# Editing a minibinder against a Massilia PEP-CTERM protein

The target is a PEP-CTERM sorting domain-containing protein from Massilia: MIRHFLCAAATTLCLVPAHAAVKTYDWSFTGGFLEYYGAPKKATLQGSFIVNDLDANGKFDTSELVSLEYSFKDYVKCSGCMIDSFAWIPGQAPEFSIHYSYHDGGDFSMNEMLHTGVRYSFSVRSGLNEPYYGSGYWTPDVKWSVSAVPEPQTWLMLGAGLFAIGSVARRRKAS

The starting binder has 64 residues: GWEYYKQETEDGVIYASYNPDTQAVFYYSPDDVPISFAIPRDVEKVSEEEFDKFLEENGLEKLN

The site lies mostly on target strands. The binder's loop at positions 34–43 pairs its backbone with target Thr44, sets Phe37 against target Leu45, Tyr70, Tyr120 and Phe122, and links Arg41 to target Asp26 through a salt bridge. Several binder side chains surround target Phe72, while the binder's third strand reaches target Tyr100, Phe108 and Val124.

Every structure and outcome here is a computational prediction, not a measurement. Each variant is built on and compared with the current lead, initially the starting design.

## Phe26→Tyr, Phe37→His, Arg41→Glu

What do more polar rings and a reversed loop charge do?

Result: The variant scores far below the starting design. It cannot be placed reliably on the target, so its contacts are unknown. Plausibly, histidine suits Phe37's hydrophobic patch poorly, and glutamate repels target Asp26.

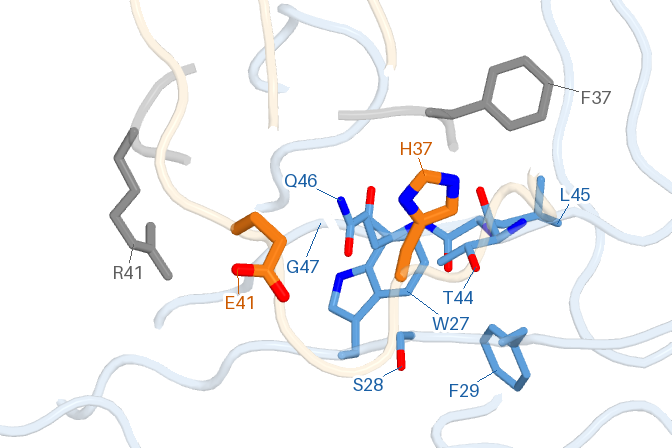
Phe37→His and Arg41→Glu laid onto the earlier pose near target Trp27, Leu45 and Gln46, with old side chains gray, new ones orange and target residues blue. Here and below, any dashes link polar atoms that lie close in one sampled model; only those that persist from model to model count as bonds in the text.

## Pro34→Glu, Ile35→Trp, Val43→Trp

How does the loop take an acid and bulky tryptophans?

Result: The modelled interface deteriorates. Glu34 forms a salt bridge with target Lys41, and Trp43 still meets target Phe72. Trp35, however, loses isoleucine's backbone hydrogen bond to target Thr44, and binder Asp11 parts from target Lys42.

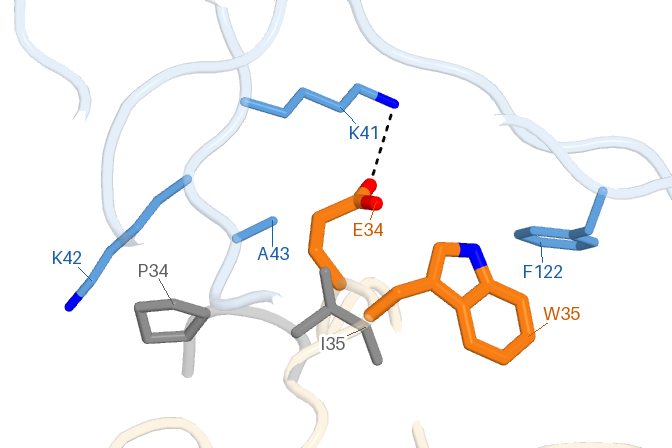
Ile35→Trp and Pro34→Glu beside target Lys41, Lys42, Ala43 and Phe122.

## Phe26→Ile, Ser36→Thr, Pro40→Arg

What if the third strand sheds a ring while the loop gains threonine and arginine?

Result: This is expected to be a stronger binder, and it becomes the current lead. Arg40 rests against target Phe72 as proline did, but also hydrogen-bonds to its backbone. Ile26 keeps target Val124 and releases Tyr132, while Thr36 trades a hydrogen bond with target Gln46 for contact with Thr44. No edit can be credited alone.

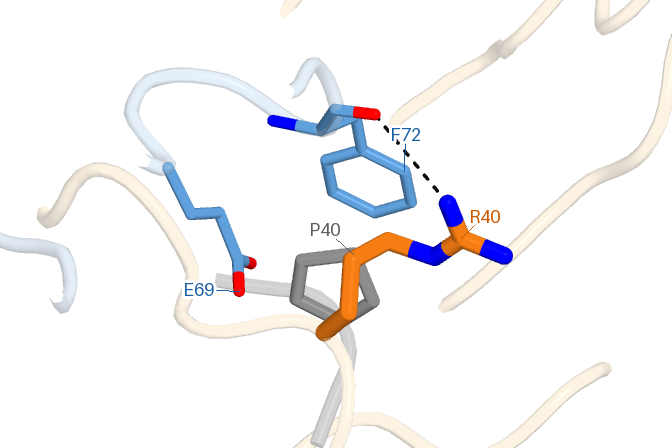
Pro40→Arg with target Glu69 and Phe72.

## Ile26→Ala, Tyr27→Ser, Arg40→His

What comes of trimming the third strand and putting histidine in the loop?

Result: The edits are expected to hurt badly. Ala26 no longer reaches target Val124, nor Ser27 target Ser71 and Phe72. His40 touches target Phe72 without arginine's hydrogen bond. The shorter side chains probably leave hydrophobic surface uncovered.

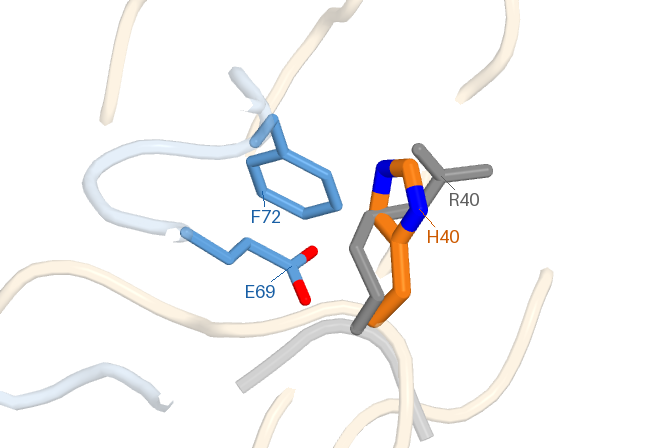
Arg40→His near target Glu69 and Phe72.

## Glu10→Asp, Tyr18→Arg, Phe37→Arg

How do arginines fare in place of aromatic rings, alongside a shorter acid?

Result: The variant scores below the current lead. Arg18, on the second strand, still contacts target Phe72, but Asp10 loses the salt bridge to target Lys42. Arg37 gives up the hydrophobic patch and the binder shifts, perhaps because burying a charge there is costly.

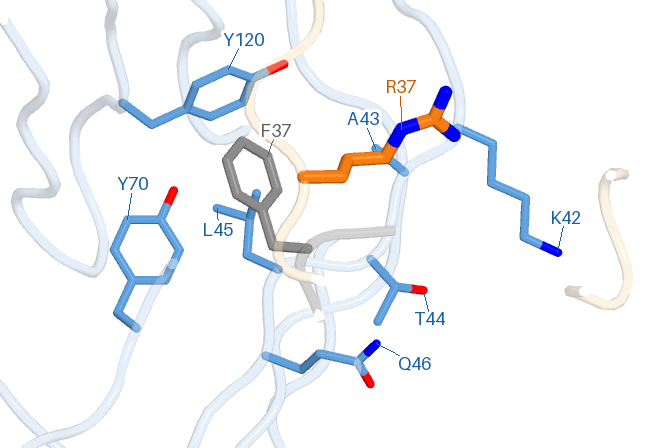
Phe37→Arg with target Thr44, Leu45, Tyr70 and Tyr120.

## Trp2→Phe, Ile26→Val, Phe37→Asn

What happens when side chains shrink at these separate sites?

Result: A weaker binder is expected. Phe2, near the N-terminus, loses target Phe108, while Val26 retains target Val124. Asn37 hydrogen-bonds to target Gln46 in a shifted pose, but a small amide seems a poor substitute for the ring's nonpolar surface.

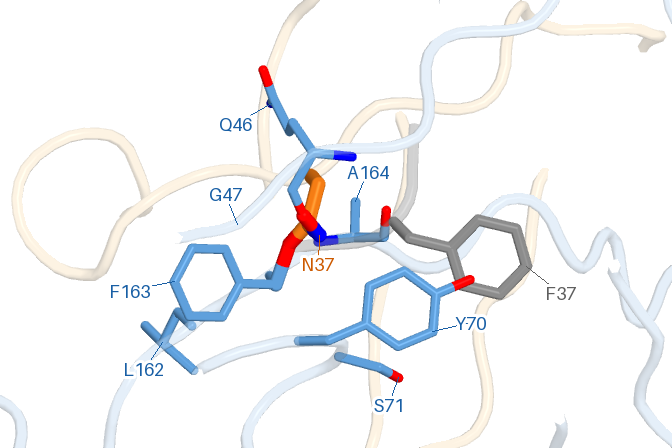
Phe37→Asn near target Gln46, Gly47, Tyr70 and Ser71.

## Val25→Pro, Arg41→Leu, Glu61→Asp

What follows from a strand proline combined with two loop edits?

Result: The variant falls far below the current lead, with no dependable binding geometry. Val25 lay against target Ser71 and Phe72, and proline, lacking a backbone NH, may disrupt its strand. Leucine also cannot form Arg41's salt bridge.

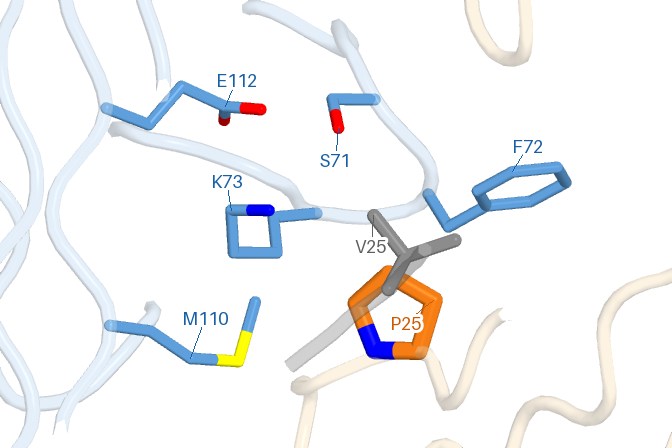
Val25→Pro with target Ser71, Phe72 and Met110.

## Ala24→Ile, Phe37→Val, Arg41→His

Does moving bulk from the loop to the third strand matter?

Result: The modelled interface gets worse. Ile24 reaches target Tyr102 and Met110 but loses the backbone hydrogen bond to target Tyr100. Val37 keeps its backbone bonds yet falls short of target Tyr120 and Phe122, and His41 only grazes target Asp26.

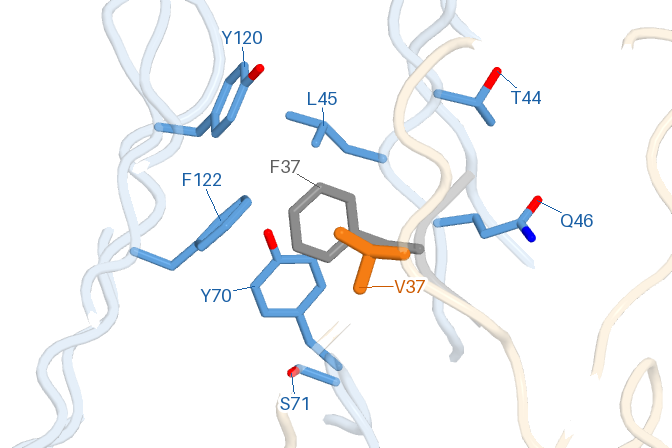
Phe37→Val among target Leu45, Tyr70, Tyr120 and Phe122.

## Trp2→Gly, Ala38→Gly, Arg41→Leu

How do the loops respond to glycines and a leucine?

Result: These edits are expected to hurt. Gly2 loses target Phe108, Gly38 loses target Phe72, and Leu41 drops the salt bridge to target Asp26. New backbone pairing between binder Phe37 and target Gln46 apparently cannot compensate.

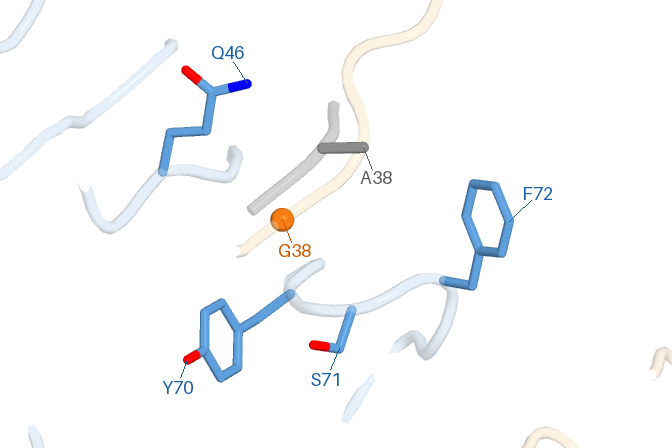
Ala38→Gly beside target Gln46, Tyr70, Ser71 and Phe72.

## Glu10→Arg, Ala24→Gln, Phe37→Arg

What do loop arginines and a strand glutamine bring?

Result: This is expected to be a much weaker binder. No trustworthy pose emerges, so explanations are tentative. Arg10 may repel target Lys42, which glutamate attracted, and Arg37 again offers a charge to a hydrophobic patch.

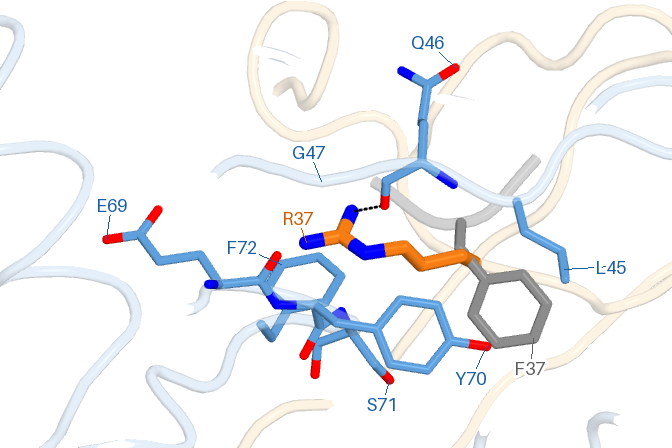
Phe37→Arg with target Leu45, Gln46, Glu69 and Tyr70.

## Arg40→Gln, Arg41→Phe, Val43→Ala

What if the loop's far end gives up its arginines and valine?

Result: The modelled interface deteriorates sharply. Gln40 preserves the hydrogen bond and packing with target Phe72, which points suspicion at the other edits. Phe41 cannot form a salt bridge with target Asp26, and Ala43 no longer reaches target Phe72.

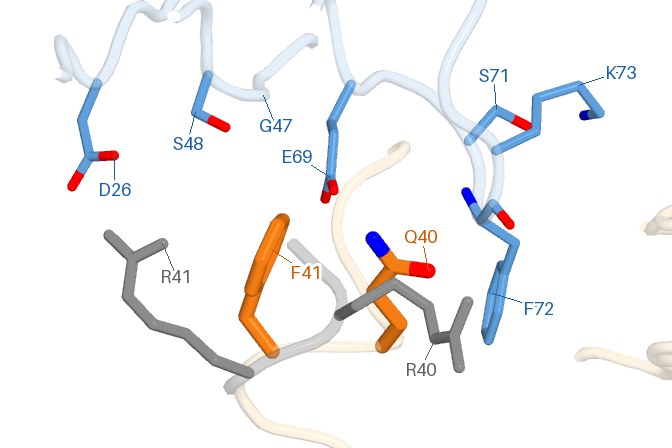
Arg40→Gln and Arg41→Phe near target Asp26, Glu69 and Phe72.

## Ile39→Pro, Arg40→Pro, Glu61→Lys

What is the effect of adjacent loop prolines and a charge reversal near the C-terminus?

Result: The variant scores far below the current lead. Pro39 keeps target Gly47 but loses Gln46, Pro40 leaves target Phe72, and Lys61 finds no lasting partner. The binder moves and its Ile35 unpairs from target Thr44, suggesting that the stiffened loop fits poorly.

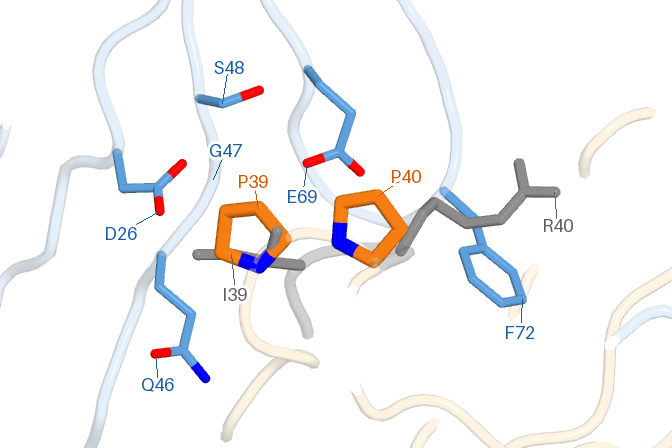
Ile39→Pro and Arg40→Pro with target Gln46, Gly47 and Phe72.

## Val25→Ala, Ile39→Leu, Asp42→Ala

How do two alanines and a differently branched loop residue fare?

Result: The modelled interface improves, making this the current lead. Leu39 adds target Asp26 to the existing contacts with Gln46 and Gly47, perhaps because it branches farther from the backbone. Ala25 keeps target Phe72 but releases Ser71. Binder position 42 has no persistent contact before or after, so contacts cannot explain any part it plays.

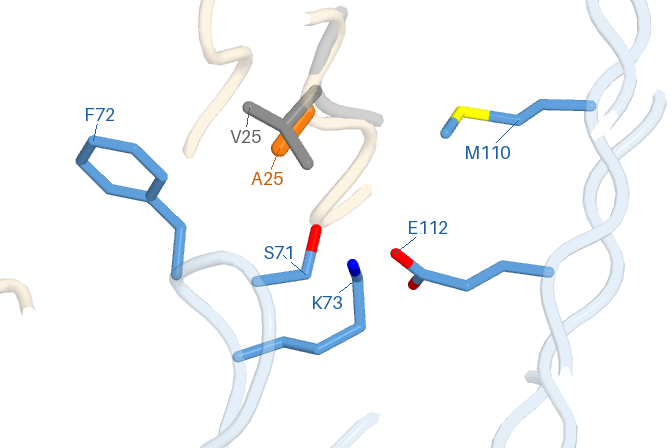
Val25→Ala beside target Ser71, Phe72 and Lys73.

## Asp11→Tyr, Ile35→Tyr, Arg41→Thr

What do hydroxyl-bearing side chains do in the loops?

Result: The variant scores below the current lead. Tyr35 gains contact with target Phe122, and Tyr11 hydrogen-bonds to target Lys42. However, the salt bridges to target Lys42 and Asp26 disappear, and losing Arg41's link to the latter may be the costlier change.

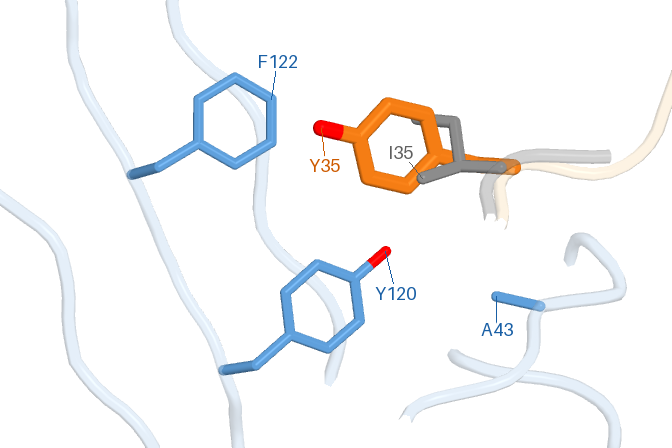
Ile35→Tyr with target Ala43, Tyr120 and Phe122.

## Glu10→Asn, Tyr27→His, Ile35→Glu

What if an acid moves between loops while a strand tyrosine becomes histidine?

Result: The edits are expected to help, and they carry forward into the current lead. Glu35 keeps the backbone bond to target Thr44 and adds one to Lys42. It also lies against target Ala43, Tyr120 and Phe122, forms a salt bridge with target Lys41 and hydrogen-bonds to Tyr120.

Meanwhile, binder positions 10 and 11 lose their salt bridges to target Lys42, and His27 keeps tyrosine's packing without its hydrogen bond to target Ser71. Glu35 is a plausible contributor, though no variant isolates it.

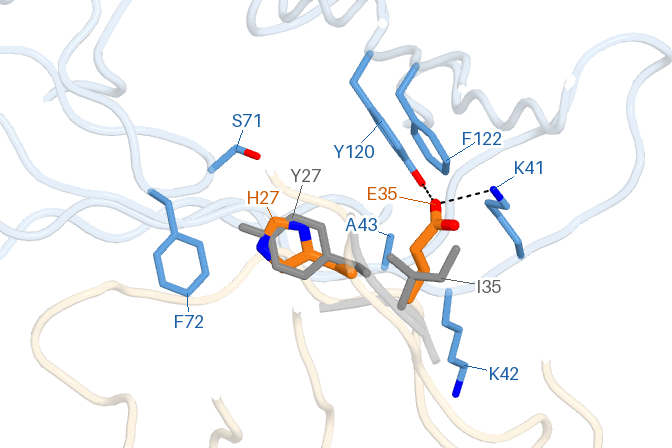
Ile35→Glu and Tyr27→His with target Lys41, Ser71, Phe72 and Tyr120.

## Tyr5→Ile, Glu35→Tyr, Phe37→Met

What comes of redistributing the aromatic rings?

Result: Predicted binding weakens. Tyr35 retains the backbone pairing but loses glutamate's polar links to target Lys41 and Tyr120. Met37, like valine earlier, misses target Tyr120 and Phe122. Ile5, on the first strand, still meets target Phe72, although binder Ala16, Ala25 and His27 no longer do.

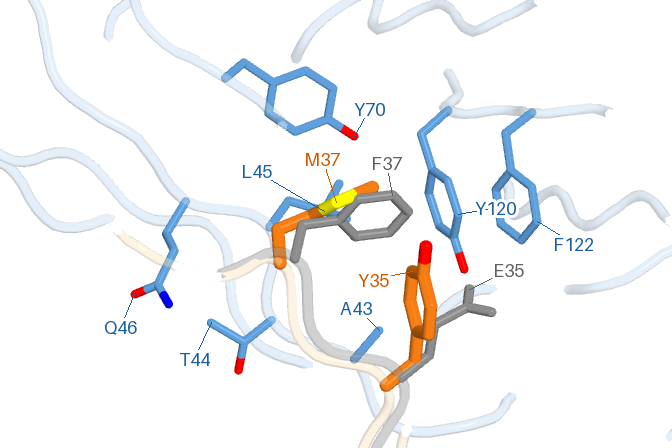
Phe37→Met and Glu35→Tyr among target Leu45, Tyr70, Tyr120 and Phe122.

## Thr22→Arg, Thr36→Ser, Phe37→Pro

How do arginine, serine and proline suit these loop positions?

Result: The variant scores below the current lead. Arg22 gains a salt bridge to target Asp104, and Ser36 hydrogen-bonds to target Thr44 and Gln46. Pro37, however, has no NH to offer the backbone of target Thr44 and loses target Tyr120 and Phe122, which may outweigh those gains.

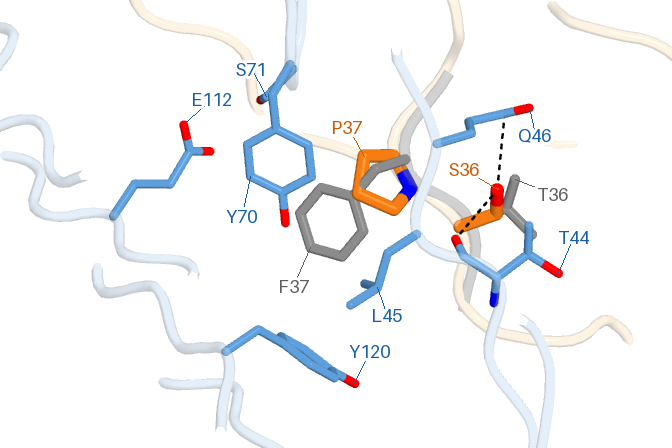
Phe37→Pro and Thr36→Ser near target Thr44, Leu45, Gln46 and Tyr70.

## The final design

The best design combines Glu10→Asn, Val25→Ala, Phe26→Ile, Tyr27→His, Ile35→Glu, Ser36→Thr, Ile39→Leu, Pro40→Arg and Asp42→Ala. It scores far above the start, and its interface is predicted with confidence.

Its sequence is: GWEYYKQETNDGVIYASYNPDTQAAIHYSPDDVPETFALRRAVEKVSEEEFDKFLEENGLEKLN

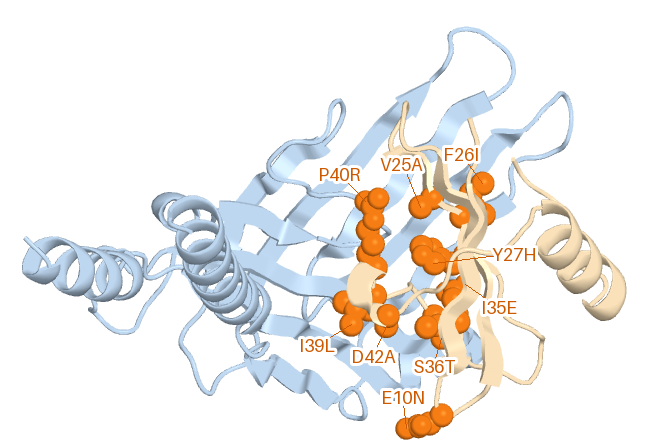
The final complex, with the target pale blue, the binder pale orange and side chains that differ from the start as orange spheres.

## What this target wants from a binder

The predictions favor a loop that hydrogen-bonds along the target strand from Lys42 to Gln46, with phenylalanine at binder position 37 covering target Leu45, Tyr70, Tyr120 and Phe122. They also favor arginine at 41, opposite target Asp26. Every variant replacing either residue scores lower, although always with other edits present.

The favored loop also has glutamate at 35 for target Lys41 and Tyr120, leucine at 39, and a long hydrogen-bond donor at 40 for the backbone of target Phe72. Binder positions 5, 16, 18, 25, 27, 38 and 43 enclose that residue with aromatic or small nonpolar side chains, while isoleucine at 26 covers target Phe108, Met110 and Val124.

The predictions argue against charged, polar or aliphatic replacements at binder position 37, new prolines in the third strand or at positions 37–40, and trimming 26 and 27 together. In these models, extra contacts elsewhere do not make up for losing the central ones.